# An antibody Fv against the DNA/RNA-binding protein Alba

The starting design was an antibody Fv that sat against two helical stretches of Alba, a DNA/RNA-binding protein from Thermoprotei. All structures and mutation effects here came from computational prediction, and none was measured.

Target sequence: MSMEESRITIGNKPILDYIVSIAILFNQGVKRIVIRGKGDNISKAVAVYNAIKERMGDAVKLSDVRIGSENRKGKLTSFIEIVIERIM

Starting design: VH: QVQLVQSGAEVKKPGASVKVSCKASGYTFTSYSMHWVRQAPGQGLEWMGEIFLKSGRTNYNEKFKSRVTMTRDTSTSTVYMELSSLRSEDTAVYYCARLLNLFYFDLWGQGTTVTVSS VL: DIQMTQSPSSLSASVGDRVTITCRASQGYDFALAWYQQKPGKAPKLLIYSAKNLQTGVPSRFSGSGSGTDFTFTISSLQPEDIATYYCQQWWNTTFTFGQGTKLEIK

Numbering is sequential along each chain. Heavy-chain CDR-H2 met one stretch, where F52 lay against target E54 and R55, while heavy-chain S55 and R57 held target E54 by a hydrogen bond and a salt bridge. In CDR-H3, heavy-chain L102 touched target R55 and M56, and heavy-chain F103 reached target A23 on the other stretch. Light-chain Y29, F31, W91 and T94 covered that largely hydrophobic surface at target L16, V20, I24 and N27.

Each mutant was built from, and compared with, the best design so far, called the template.

## 1. Heavy-chain Y to H at position 32

When Y to H at heavy-chain position 32 was modeled, the complex was essentially unaffected. The tyrosine had no lasting target contact, and histidine only grazed target E54 and D58. The template was kept.

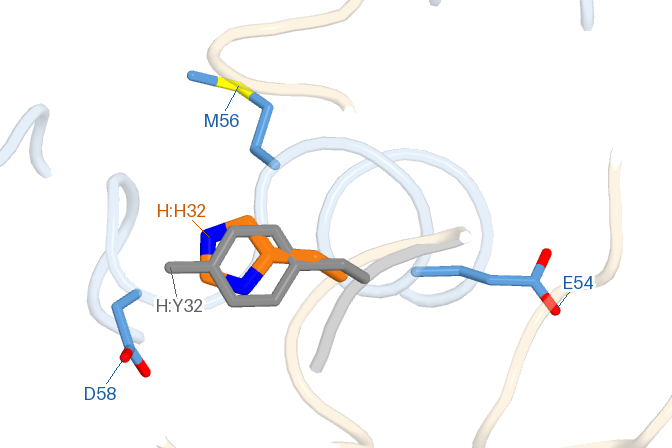
Heavy-chain Y to H at position 32, with the old side chain gray, the new one orange, and target E54, M56 and D58 blue. Throughout, dashed lines are the polar contacts of just the one model drawn; the text goes by what most predictions agree on, which may be fewer bonds.

## 2. Light-chain T to D at position 94

Carrying T to D at light-chain position 94, the Fv was predicted to bind far more strongly. Aspartate kept threonine's contact with target L16 and added a salt bridge to target R55. That charge pair apparently outweighed the loss of the hydrogen bond from heavy-chain S55 to target E54. This mutant became the template.

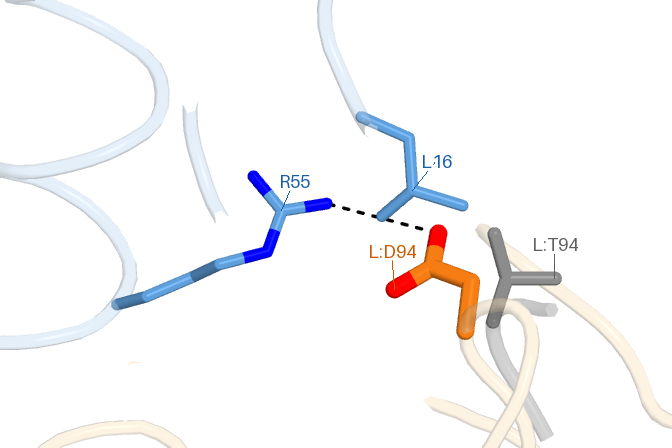
Light-chain T to D at position 94, with target L16 and R55.

## 3. Heavy-chain positions 52, 55 and 102

Introducing heavy-chain F to K at position 52, S to Y at 55 and L to E at 102 was expected to weaken binding. Lysine put a positive charge near target R55, where the phenyl ring had rested. Glutamate paired with target R86 but gave up leucine's packing against target A23, R55 and M56, while tyrosine, like serine, only brushed target E54. Repulsion and lost packing were both plausible causes, and the template stayed.

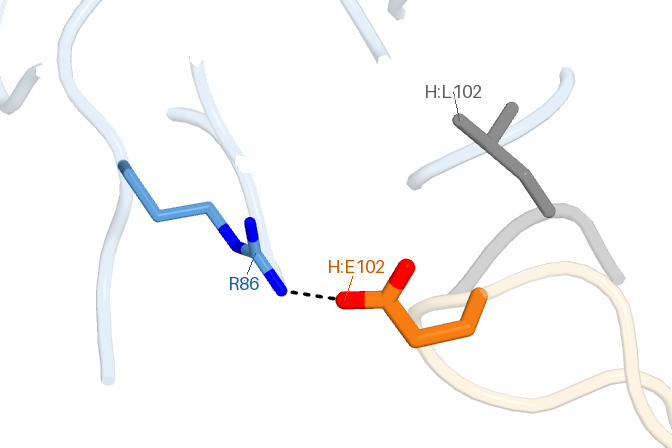
Heavy-chain L to E at position 102, with target R86 and the old binder overlaid on the new pose.

## 4. Heavy-chain position 32, light-chain positions 31 and 94

Following heavy-chain Y to T at position 32, with light-chain F to I at 31 and D to P at 94, predicted binding was greatly reduced. Proline lost both the salt bridge to target R55 and the contact with target L16. Isoleucine reached only target I24, where phenylalanine had also covered A23 and N27, and threonine hardly met the target. New heavy-chain polar contacts with target E54 and D58 evidently did not compensate, and the mutant was dropped.

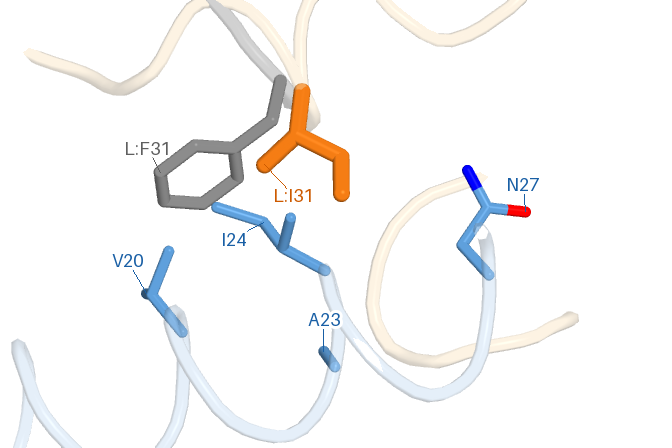
Light-chain F to I at position 31, with target V20, A23, I24 and N27 and the old binder overlaid on the new pose.

## 5. Light-chain F to H at position 31

When F to H at light-chain position 31 was modeled, the complex was destabilized. The smaller, more polar ring kept target I24 but let go of A23 and N27, and heavy-chain L102 lost target M56. The lost packing probably cost more than was gained elsewhere, including a salt bridge from heavy-chain K54 to target D58. The template was unchanged.

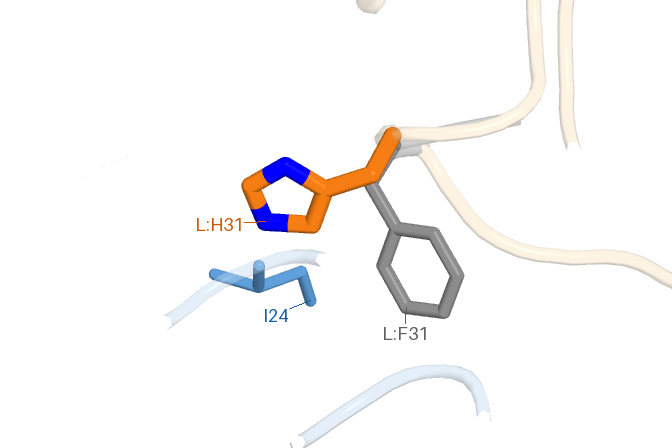
Light-chain F to H at position 31, with target I24 and the old binder overlaid on the new pose.

## 6. Heavy-chain position 52, light-chain position 94

With heavy-chain F to K at position 52 and light-chain D to G at 94, the Fv was predicted to be a far weaker binder. It could not be placed reliably, so its new contacts were unknown. Both replaced residues had touched target R55, and removing an acid while adding a base may have left that arginine in unfavorable surroundings. Neither mutation was kept.

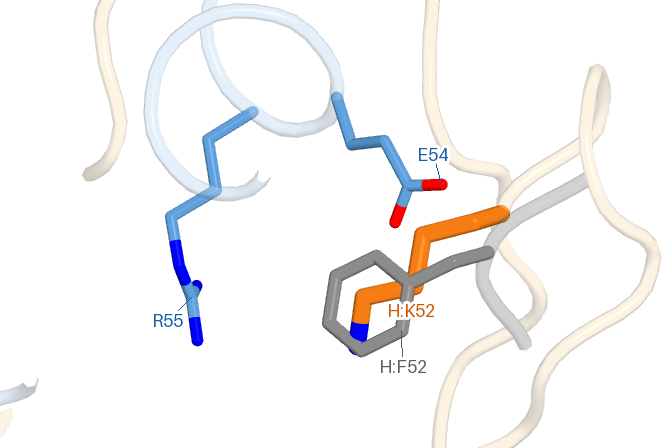
Heavy-chain F to K at position 52, with target E54 and R55.

## 7. Heavy-chain position 103, light-chain positions 93 and 94

Introducing heavy-chain F to Y at position 103, with light-chain N to I at 93 and D to Y at 94, was expected to weaken binding sharply. The pose was too uncertain for contacts to be read. In the template, the phenylalanine had rested on target A23 and the asparagine had skimmed target L16. Losing the aspartate's bridge to target R55 was a likely contributor, though it was not isolated. The template stood.

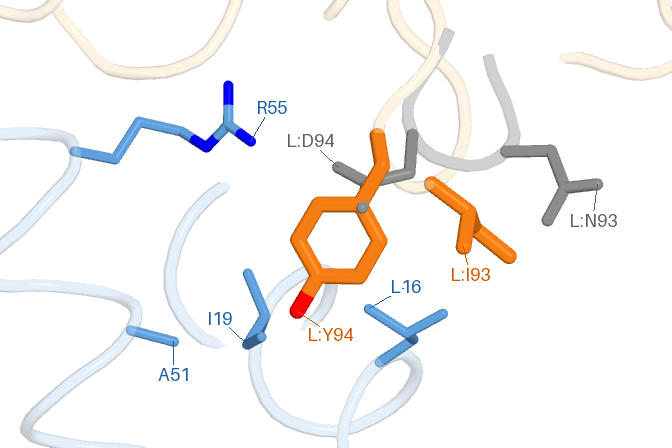
Light-chain D to Y at position 94 and N to I at 93, with target L16, I19, A51 and R55.

## 8. Heavy-chain F to L at position 52

Following F to L at heavy-chain position 52, computed binding was reduced. Leucine still touched target E54 but no longer R55, and heavy-chain R57 lost its salt bridge to target E54. In this loop the smaller side chain seemed to fit less well, despite new contacts from heavy-chain K54 and S55 to that glutamate. The template was retained.

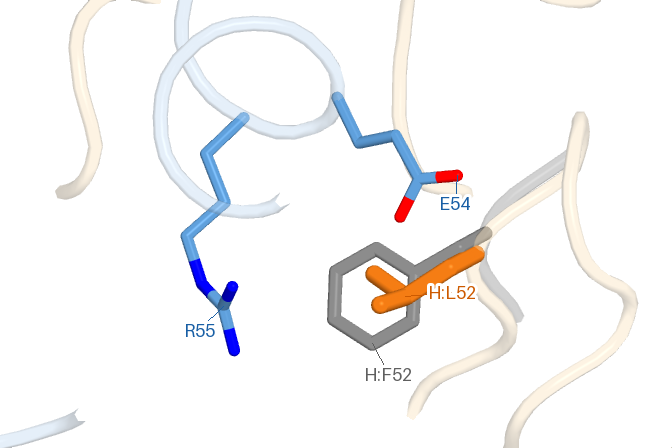
Heavy-chain F to L at position 52, with target E54 and R55.

## 9. Heavy-chain F to W at position 52

When F to W at heavy-chain position 52 was modeled, the complex was strongly destabilized. Tryptophan lay against target E54 and R55 just as phenylalanine had, so the contacts did not explain the result. The larger ring may have been hard to accommodate, and it was not kept.

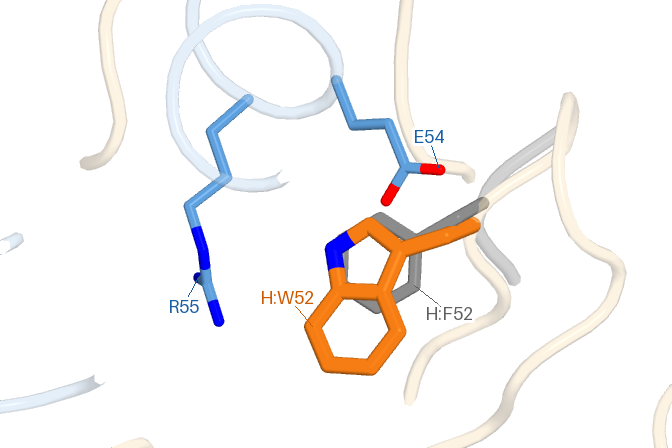
Heavy-chain F to W at position 52, with target E54 and R55.

## 10. Heavy-chain position 54, light-chain position 31

Carrying heavy-chain K to Y at position 54 and light-chain F to H at 31, the Fv was predicted to be a stronger binder. Lysine had made no lasting contact, whereas tyrosine spread over target K53, G57 and D58, where the helix runs into a loop. Nearby, heavy-chain T30 gained a hydrogen bond to target D58, and heavy-chain S31 touched target A59 and bonded to its backbone. Histidine again reached only target I24. Because it had been unfavorable alone, tyrosine probably supplied the gain. Both mutations entered the template.

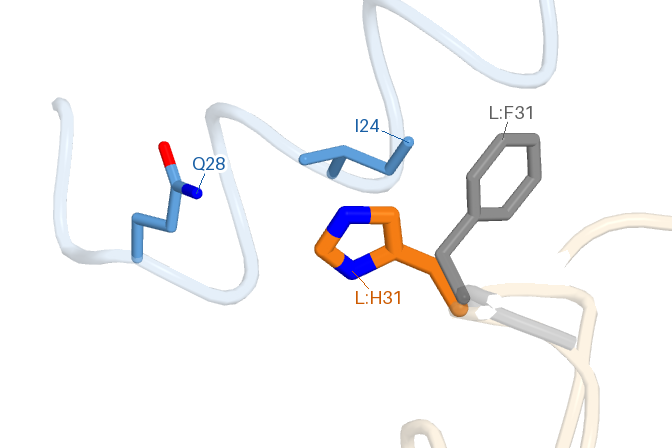
Light-chain F to H at position 31, with target I24 and Q28 and the old binder overlaid on the new pose.

## 11. Heavy-chain S to R at position 55

With S to R introduced at heavy-chain position 55, binding was expected to stay about the same. Arginine leaned on target E54 without serine's hydrogen bond, and heavy-chain R57 lost its bridge to that residue. The extra positive charge thus produced no new ion pair, and the template stayed.

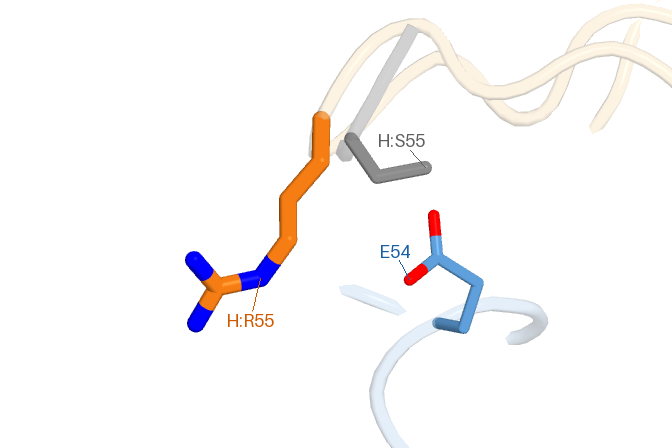
Heavy-chain S to R at position 55, with target E54.

## 12. Heavy-chain position 55, light-chain position 29

Following heavy-chain S to G at position 55 and light-chain Y to R at 29, predicted binding was essentially unaltered. Glycine gave up target E54. Arginine formed a salt bridge to target D17, replacing tyrosine's hydrogen bond there and its packing on target V20, while light-chain N93 settled against target L16. Gains and losses may have cancelled, and neither mutation was carried forward.

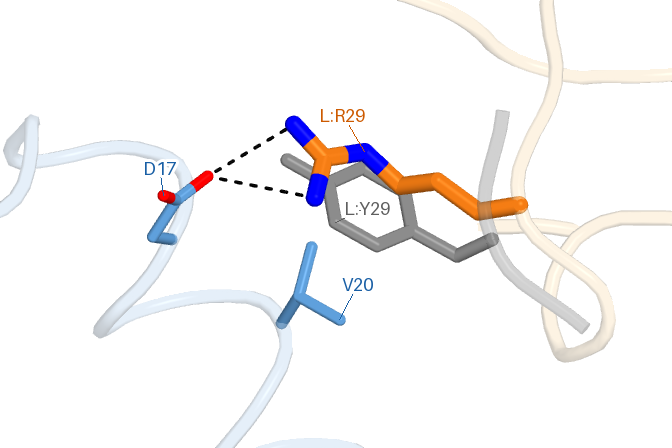
Light-chain Y to R at position 29, with target D17 and V20.

## 13. Heavy-chain positions 30 and 33

When heavy-chain T to Y at position 30 and S to L at 33 were modeled, the complex was greatly destabilized. Leucine gained packing on target R55, but tyrosine lacked threonine's hydrogen bond to target D58. Heavy-chain S31 also lost target A59, and heavy-chain Y54 lost target K53. The added bulk may have displaced CDR-H1 from the target loop, and the mutant was set aside.

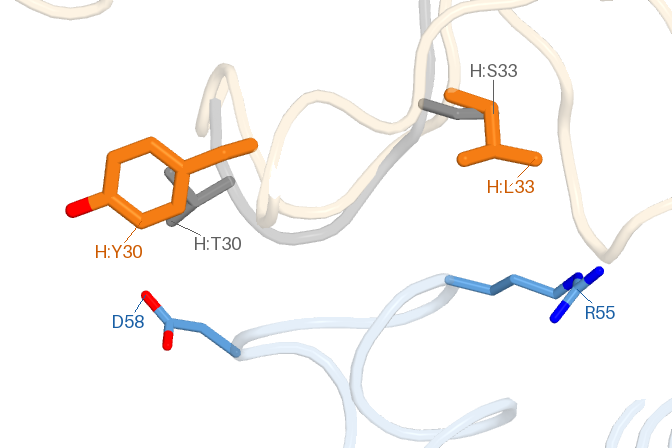
Heavy-chain T to Y at position 30 and S to L at 33, with target R55 and D58.

## 14. Heavy-chain Y to Q at position 54

Carrying Y to Q at heavy-chain position 54, the Fv was predicted to bind far more weakly. Glutamine kept none of the ring's contacts with target K53, G57 and D58. Heavy-chain T30 lost its bond to target D58, and heavy-chain S31 switched from target A59 to D58. This suggested that tyrosine both supplied packing and helped seat CDR-H1. It remained in the template.

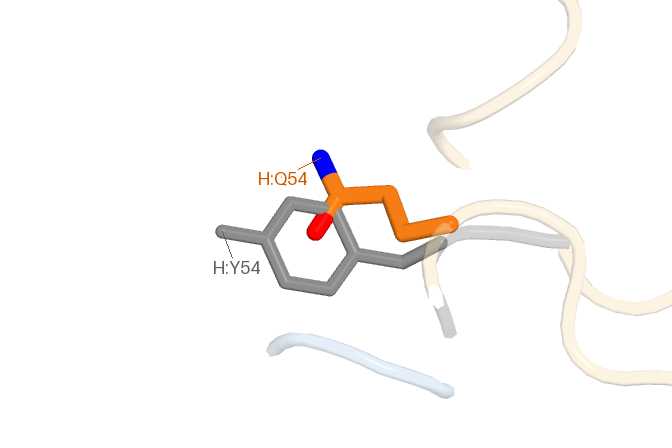
Heavy-chain Y to Q at position 54, with the old binder overlaid on the new pose.

## 15. Heavy-chain positions 52, 53 and 55

Introducing heavy-chain F to L at position 52, L to P at 53 and S to R at 55 was expected to improve binding. Proline nestled against target R55, M56 and G57, where its predecessor had made no steady contact. The new leucine retained both target E54 and R55, and arginine replaced serine's hydrogen bond to target E54 with a salt bridge. Heavy-chain Y54 shifted from target G57 and D58 toward E54.

Singly, the leucine had been unfavorable in an earlier template and the arginine neutral. Proline, which restricts the backbone, may have reshaped CDR-H2 to suit them, but it was never tried alone. All three were carried forward.

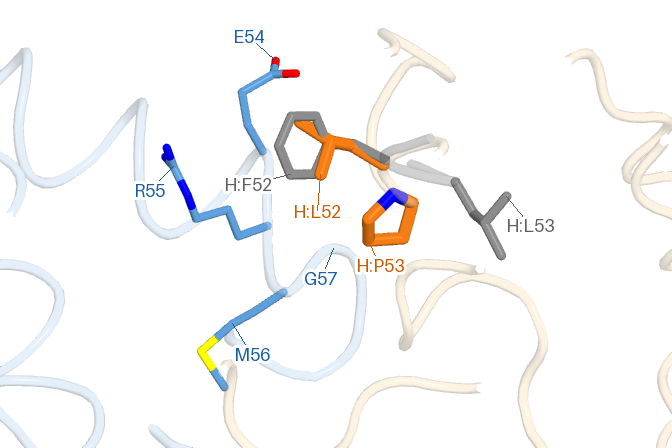
Heavy-chain F to L at position 52 and L to P at 53, with target E54, R55, M56 and G57.

## 16. Heavy-chain position 100, light-chain positions 52 and 95

Following heavy-chain L to E at position 100, with light-chain K to S at 52 and T to V at 95, computed binding was about the same. None of the old residues had steadily touched the target, and of the new ones only glutamate did, pairing with target R86. The cost of desolvating the charges may have offset that bridge. The template was kept.

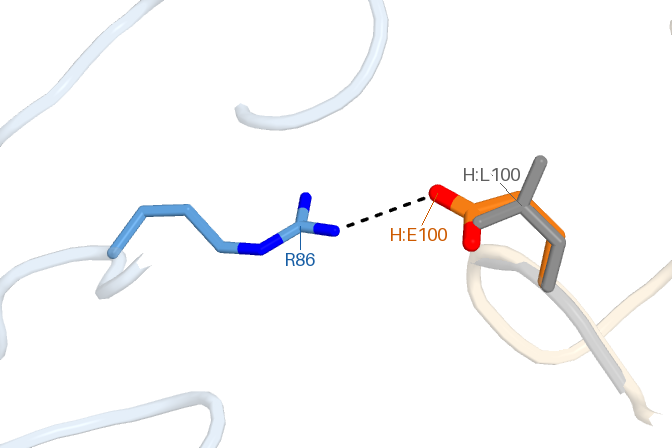
Heavy-chain L to E at position 100, with target R86.

## The final design and what Alba wants

Mutant 15 was the best overall, with a confidently modeled interface and far stronger predicted binding than the start. It carried the new residues L52, P53, Y54 and R55 on the heavy chain, and H31 and D94 on the light chain.

Final design: VH: QVQLVQSGAEVKKPGASVKVSCKASGYTFTSYSMHWVRQAPGQGLEWMGEILPYRGRTNYNEKFKSRVTMTRDTSTSTVYMELSSLRSEDTAVYYCARLLNLFYFDLWGQGTTVTVSS VL: DIQMTQSPSSLSASVGDRVTITCRASQGYDHALAWYQQKPGKAPKLLIYSAKNLQTGVPSRFSGSGSGTDFTFTISSLQPEDIATYYCQQWWNDTFTFGQGTKLEIK

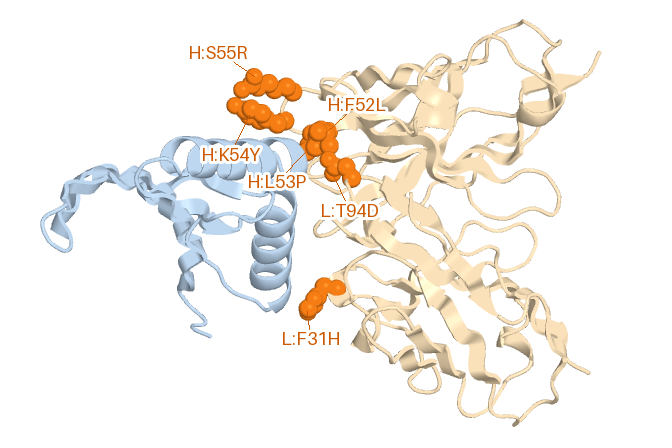
The final complex, with the target pale blue, the binder pale orange and side chains that differ from the start as orange spheres.

The predictions favored an acid at light-chain position 94 to pair with target R55, and an aromatic ring at heavy-chain 54 against the end of the target helix. Around that ring they favored heavy-chain L52, P53 and R55 as a set, and small hydroxyl residues at heavy-chain 30 and 31 for target D58 and A59. Hydrophobic or aromatic side chains at heavy-chain 102 and 103 and light-chain 29, 31 and 91 covered target L16, V20, A23 and I24. At light-chain 31, phenylalanine was preferred to histidine in the one direct comparison.

The predictions disfavored tryptophan at heavy-chain 52 and glutamine at heavy-chain 54. They also went against combinations that removed light-chain D94, put lysine at heavy-chain 52, or enlarged heavy-chain 30 and 33. Mutants that added salt bridges to target D17 or R86 showed no predicted gain.